Designing a nanobody against a putative addiction module antidote protein

The starting design is a 115-residue nanobody modelled against helices and adjoining loops of a putative addiction module antidote protein from Acuticoccus. All structures and binding effects here are computed predictions rather than measurements.

Target: MTNKIDVSTLPEFDEADYLDSAEARAAYLSDAMQDGDPAEFRRALSQVARSLGMGEIAAEANVGRTSLYKSLGEQGDPKFSTVLRVMAAMGLGLSARPLDPAEMDPRQT

Starting nanobody: QLQLVESGGGLVQAGGSMRLSCAASRNLRNSPVGWHRQAPGKQRELVAKIIGGSTDYADSVKGRFTISRDNTKNTVYLQMNSLKVEDTAVYYCAALVPSSGELYWGQGTQVTVSS

Modelled complex:
């Protein structure tokens, strides 16, 4: 982590300032899925949910607020059904694409 | 960890142009990147951001500044045209990286616009 640099004098900016449109949120989540790392995607999904309001997302996805915080937390492993419901609550869907040959070797990152 | 290094700042006459670069230590893919600036005695402001293929700008720079990304060089650019004295500031880039969940900041580059 390199956040100990001299930027401490900068105003506080949070992730919501960057994730303020459906297009931005979709692009961020799509990018988080590129390397196939579930922790990266879970973390990105959590950030998007917080930017929209975790309680509102939980209600729309028909999941408990506490359960959603836990599922999307650092130790969480949400069911795929939960992921789909949360994304739908955000107005987002999933799609699949073919991988390039280079992407099929996860040890080449 | 991700490191960001800004470059391209310096002294320029009002009405001139300048391009800032934000070089990342690894591929940013389509991670959100923003350019911020802070003039002496002022609060920082976000002047431009790029997320995927979408760009957005502060009203004070619309039509004059353009943010762009070249992932083959792990670099995000800010093209600044029709510079004004009020554009004088330290310019910082920041990236929101899903792998860590944190905003990463560069060290800043000074832009000084003389009348």
């Amino acid at each position: 982590m390199t956040n100990k640099i001299d930027v401490s004098t900068l105003p506080e900016f949070d992730e919501a300032d960057y994730l303020d449109s459906a297009e931005a949120r979709a692009a961020y989540l799509s990018d988080a899925m590129q390397d196939g790392d579930p922790a990266e995607f879970r973390r990105a999904l959590s950030q998007v949910a917080r930017s929209l309001g975790m309680g509102e997302i939980a209600a729309e996805a028909n999941v408990g607020r506490t359960s959603l915080y836990k599922s999307l937390g650092e130790q969480g492993d949400p069911k795929f059904s939960t992921v789909l419901r949360v994304m739908a609550a955000m107005g987002l869907g999933l799609s699949a694409r073919p991988l390039d040959p280079a992407e099929m070797d996860p040890r080449q990152t | 960890q991700l490191q960001l290094v800004e470059s391209g700042g310096g002294l320029v006459q009002a009405g001139g142009s300048m391009r800032l670069s934000c070089a990342a230590s690894r591929n940013l893919r389509n991670s959100p990147v923003g350019w911020h600036r802070q003039a002496p005695g002022k609060q920082r402001e976000l002047v431009a951001k790029i997320i995927g293929g979408s760009t957005d700008y502060a009203d004070s720079v619309k039509g004059r500044f353009t943010i762009s990304r070249d992932n083959t060089k792990n670099t995000v650019y800010l093209q600044m045209n029709s510079l004004k004295v009020e554009d004088t500031a330290v310019y910082y880039c920041a990236a929101l990286v899903p792998s860590s969940g944190e905003l990463y900041w560069g060290q800043g580059t000074q832009v000084t616009v003389s009348s």

Numbering is sequential along each chain, not an antibody scheme. In the binder's CDR1 loop, Arg29 forms salt bridges with target Asp31, Asp35 and Glu40. In CDR2, Lys49 pairs with target Asp20. CDR3 and framework residues cover the target's aromatic Phe13, Tyr18 and Tyr28. Each variant mutates the reference, meaning the best binder so far, and is compared with it.

How is predicted binding affected by serine 100 to glutamate?

Result: It isn't, really, and the reference stays. This CDR3 serine only grazes target Arg43, and the glutamate finds no lasting partner.

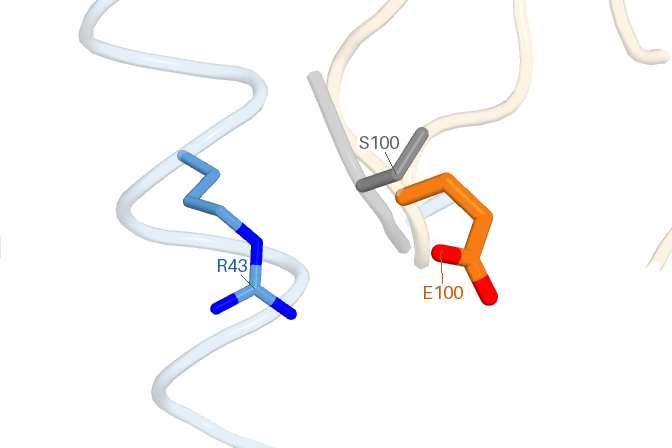
Serine 100 to glutamate near target Arg43, with the old side chain gray, the new orange and the target blue. These views use one predicted model apiece and draw its polar contacts as dashes; the text follows the consensus of the predictions, so the two can differ.

What happens to affinity with glycine 34 to tyrosine plus lysine 49 to serine?

Result: Predicted affinity falls sharply. In the reference, CDR1's Gly34 makes a backbone hydrogen bond to target Tyr18, while Lys49 holds target Asp20 and the Asp17 backbone. The variant cannot be placed reliably, so crowding by tyrosine and loss of the charge pair are only possible explanations.

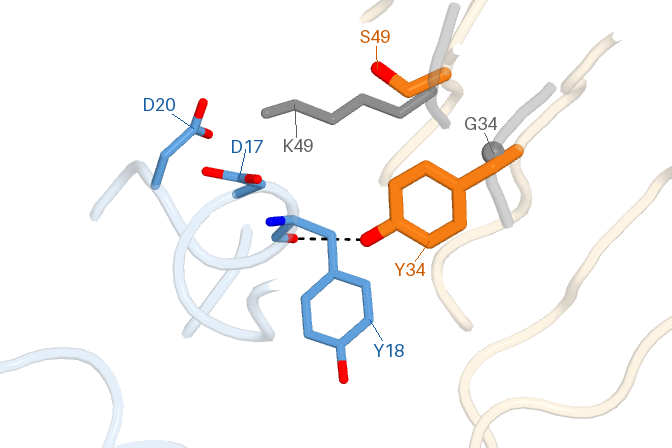
Glycine 34 to tyrosine and lysine 49 to serine, with target Asp17, Tyr18 and Asp20.

Compared with the reference, does glutamate 102 to alanine improve binding?

Result: No, predicted binding is on a par. Either CDR3 side chain merely brushes target Gln47, and binder Leu103 loses contact with target Phe13 at no evident cost.

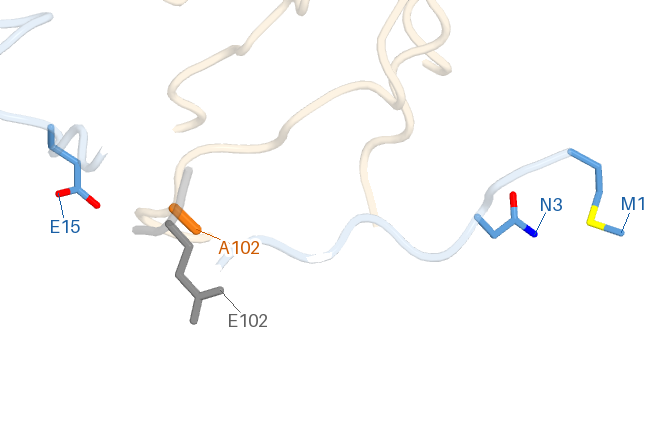
Glutamate 102 to alanine, with target Met1, Asn3 and Glu15.

Which label fits serine 31 to tyrosine: beneficial, detrimental or neutral?

Result: Beneficial in the prediction, and this becomes the reference. The CDR1 serine hydrogen-bonds to target Asp31, whereas tyrosine hardly meets it, so the contacts do not explain the gain.

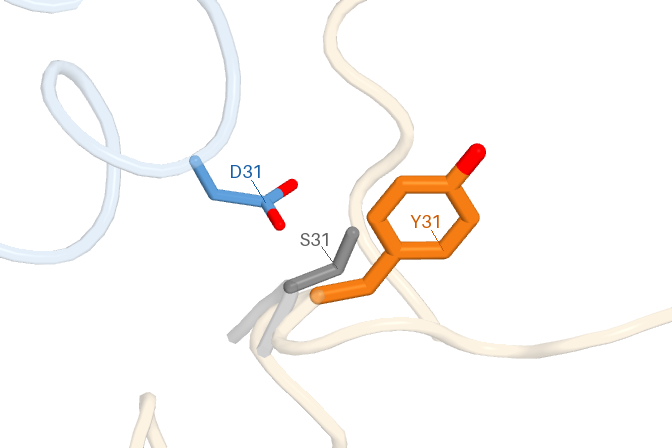
Serine 31 to tyrosine, with target Asp31.

On this new reference, is glutamate 102 to alanine a gain-of-affinity mutation?

Result: No, predicted affinity is about unchanged, and glutamate stays. Contact with target Gln47 is again marginal either way, suggesting this side chain contributes little.

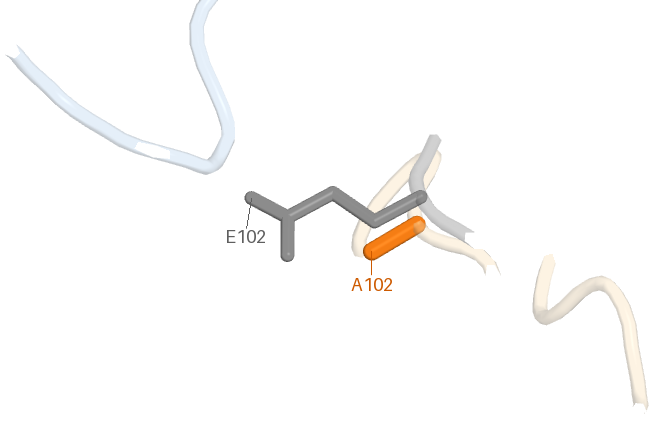
Glutamate 102 to alanine, with no target residue near enough to draw.

What's the verdict on glycine 53 to aspartate with serine 54 to isoleucine?

Result: Favourable: predicted binding improves, and both CDR2 mutations enter the reference. Neither position previously had a stable contact. Now Ile54 rests against target Glu23, while Asp53 remains unengaged. The added packing may help, but the two effects cannot be separated.

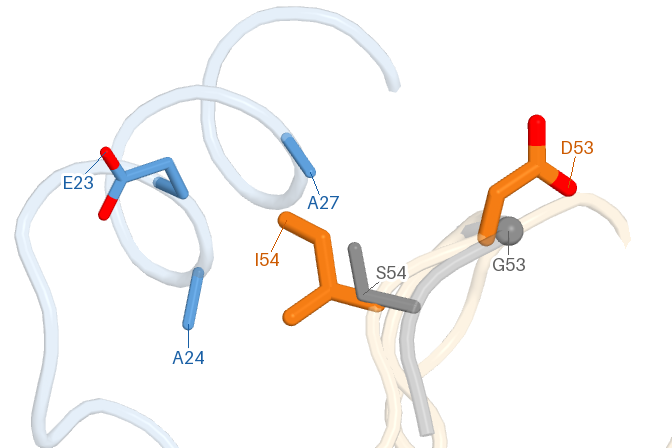
Glycine 53 to aspartate and serine 54 to isoleucine, with target Glu23, Ala24 and Ala27.

How is predicted binding affected by arginine 29 to glycine?

Result: Very negatively. Arginine forms salt bridges with target Asp31, Asp35 and Glu40, and glycine keeps none of them. This acidic cluster probably needs a positive partner.

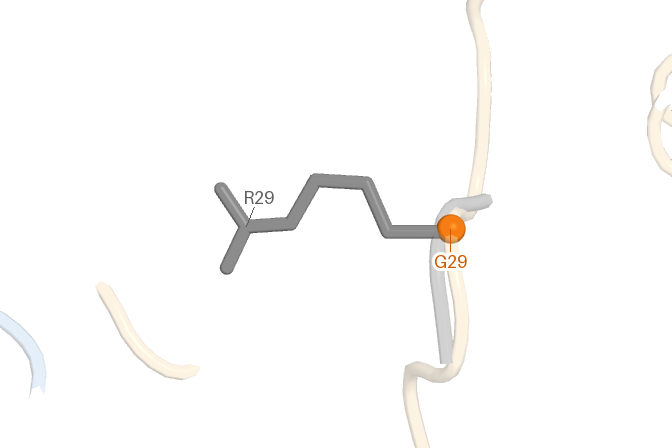
Arginine 29 to glycine, with the old binder overlaid on the new pose and no target residue near enough to draw.

What happens to affinity with proline 32 to tryptophan plus alanine 94 to isoleucine?

Result: Computed affinity falls steeply. In the reference, CDR1's Pro32 nestles against target Tyr18 and Tyr28, and CDR3's Ala94 skims that same Tyr18. The larger replacements may not fit, though the variant yields no trustworthy pose to check.

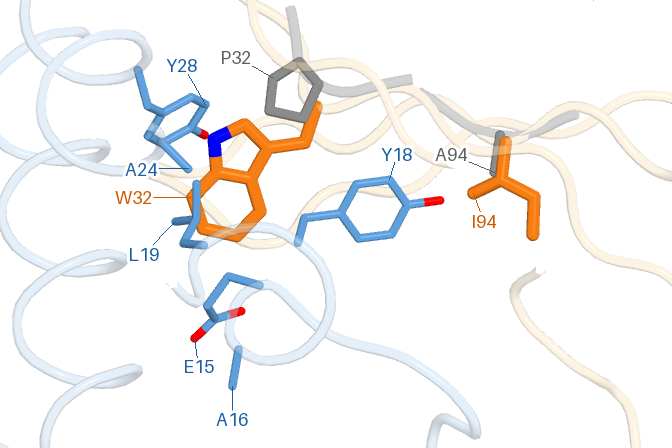
Proline 32 to tryptophan and alanine 94 to isoleucine, overlaid on the earlier pose, with target residues including Tyr18 and Tyr28.

Compared with the reference, does lysine 49 to histidine with leucine 103 to isoleucine improve binding?

Result: No, predicted binding declines. Histidine hydrogen-bonds to the target's Tyr18 backbone but lacks lysine's links to target Asp17 and Asp20. In CDR3, Ile103 keeps target Phe13 but loses Tyr18. Either mutation could be responsible.

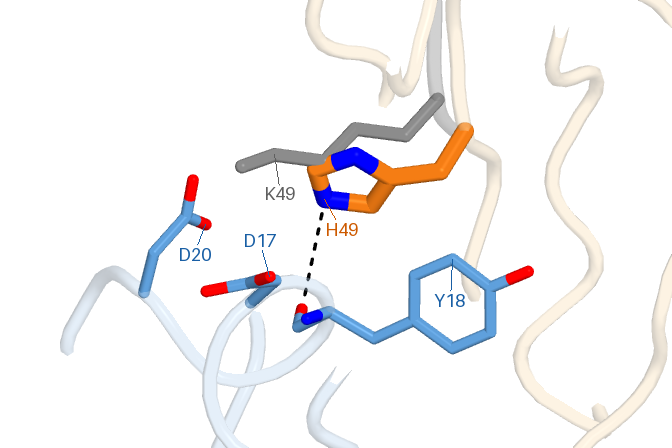
Lysine 49 to histidine, with target Asp17, Tyr18 and Asp20.

On the current reference, is serine 100 to glutamate beneficial, detrimental or neutral?

Result: Beneficial as modelled, and it is carried forward. Where serine only grazed target Arg43, glutamate forms salt bridges with target Arg42 and Arg43 and touches Glu74. Nearby, binder Val97 gains backbone hydrogen bonds while Ser99 and Gly101 lose theirs. The same mutation was neutral earlier, so the intervening changes may favor a pose that brings the arginines within reach.

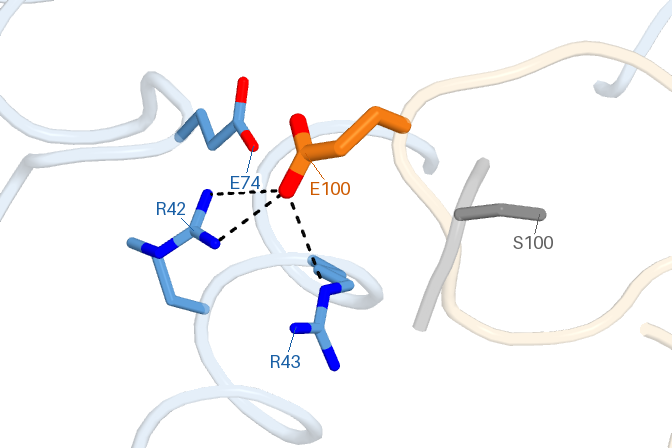
Serine 100 to glutamate, with target Arg42, Arg43 and Glu74 and the old binder overlaid on the new pose.

Is proline 98 to isoleucine a gain-of-affinity mutation?

Result: No, it greatly reduces predicted affinity. Isoleucine keeps proline's contacts with target Tyr28, Glu40 and Ala44 and adds Ala32, but binder Val97 loses its backbone bonds to target Tyr28 and Gln47. Proline's rigid ring probably holds CDR3 in shape.

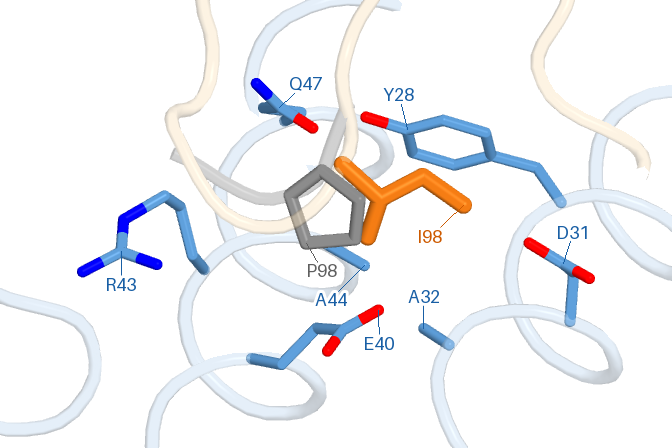
Proline 98 to isoleucine, with target residues including Tyr28, Ala32, Glu40 and Ala44.

What's the verdict on proline 32 to aspartate with valine 33 to phenylalanine?

Result: Unfavourable, with much weaker predicted binding. Aspartate gives up proline's aromatic packing and sits near target Asp31, which likely repels it. Binder position 33 scarcely reaches target Tyr18 either way. The pose shifts, and binder Arg29 loses salt bridges to target Asp31 and Asp35.

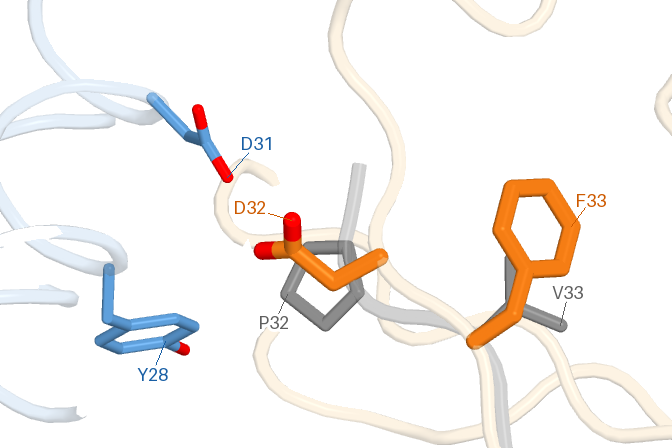
Proline 32 to aspartate and valine 33 to phenylalanine, with target Tyr28 and Asp31 and the old binder overlaid on the new pose.

How is predicted binding affected by tyrosine 31 to arginine plus lysine 49 to valine?

Result: Negatively, by a wide margin. Binder Tyr31 by now hydrogen-bonds to target Glu40, and arginine instead forms salt bridges with target Asp31 and Glu40. Valine touches target Tyr18 but drops lysine's bonds to Asp17 and Asp20. That loss may outweigh the new bridges, though neither mutation is tested alone.

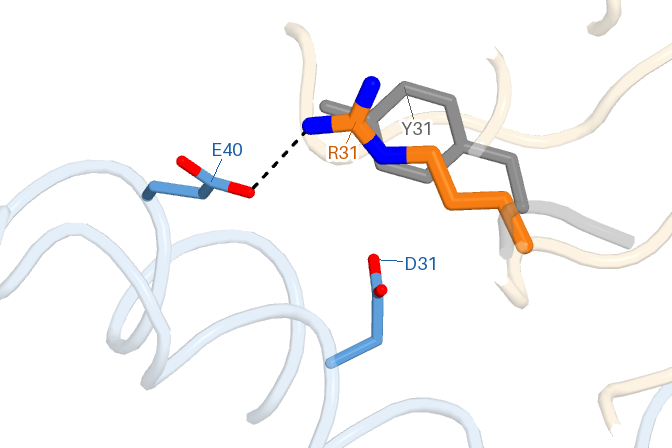
Tyrosine 31 to arginine, with target Asp31 and Glu40.

What happens to affinity with tyrosine 31 to aspartate plus leucine 96 to phenylalanine?

Result: Expected affinity falls a long way. The new aspartate loses the bond to target Glu40 and, despite a backbone hydrogen bond, puts like charge beside target Asp31. In CDR3, phenylalanine trades target Glu15 and Leu19 for Phe13 and Gln47, and binder Val97 loses its backbone bonds. Repulsion and bulk may both contribute.

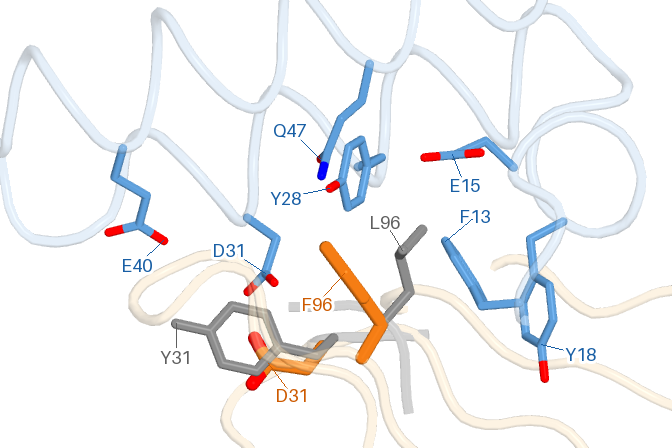
Tyrosine 31 to aspartate and leucine 96 to phenylalanine, with target residues including Phe13, Tyr28, Asp31 and Gln47.

Compared with the reference, does asparagine 30 to histidine improve binding?

Result: No, modelled binding declines. The CDR1 asparagine simply leans on target Asp31, whereas histidine hydrogen-bonds to target Asp31, Asp35 and Glu40. However, binder Arg29 loses its bridges to target Asp31 and Glu40, suggesting that histidine displaces a more valuable neighbour.

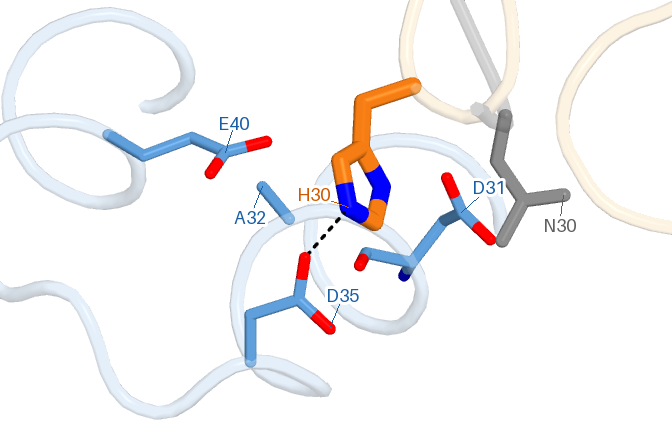
Asparagine 30 to histidine, with target Asp31, Ala32, Asp35 and Glu40 and the old binder overlaid on the new pose.

Which label fits proline 98 to methionine: beneficial, detrimental or neutral?

Result: Strongly detrimental in the prediction. Methionine keeps target Tyr28 and gains Gln47 but leaves Glu40 and Ala44, while binder Arg29 loses bridges to target Asp31 and Glu40. As with isoleucine, removing the ring may unsettle contacts beyond this position.

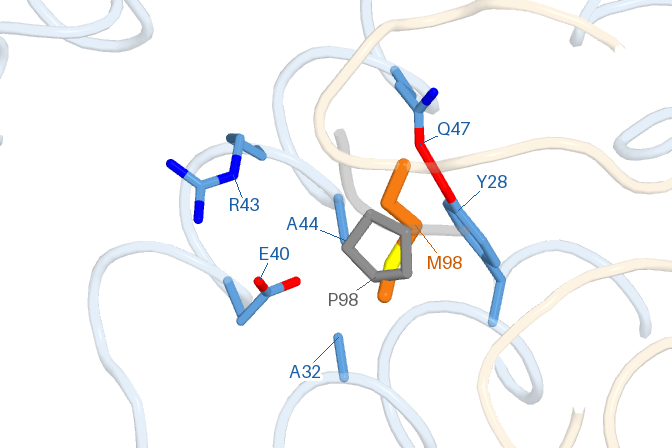
Proline 98 to methionine, with target residues including Tyr28, Glu40, Ala44 and Gln47.

The best design overall carries serine 31 to tyrosine, glycine 53 to aspartate, serine 54 to isoleucine and serine 100 to glutamate. It is predicted to bind far better than the start, with a confidently modelled interface.

Final nanobody: QLQLVESGGGLVQAGGSMRLSCAASRNLRNYPVGWHRQAPGKQRELVAKIIGDITDYADSVKGRFTISRDNTKNTVYLQMNSLKVEDTAVYYCAALVPSEGELYWGQGTQVTVSS

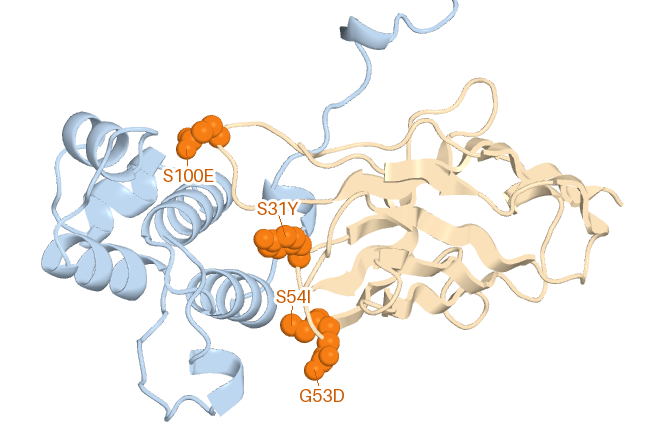
The final complex, with the target pale blue, the binder pale orange and the mutated side chains as orange spheres.

The predictions favor a binder that matches the target's charged patches: Arg29 against target Asp31, Asp35 and Glu40, and Glu100, given the other retained mutations, against target Arg42 and Arg43. Lys49 opposite target Asp20 also appears valuable, although it is only ever replaced alongside another mutation. On the target's aromatic surface, they favor the binder's rigid Pro98 and, on evidence from paired mutations, compact Pro32 and Gly34 and aliphatic Leu96. Binder Tyr31 and the Asp53 and Ile54 pair are preferred, while position 102 accepts glutamate or alanine.

The predictions argue against replacing binder Arg29 or Pro98 and, less certainly, against acidic side chains at binder positions 31 and 32 or extra bulk facing target Tyr18 and Tyr28. They also disfavor new contacts that come at the expense of the binder's Arg29 salt bridges or Val97 backbone bonds.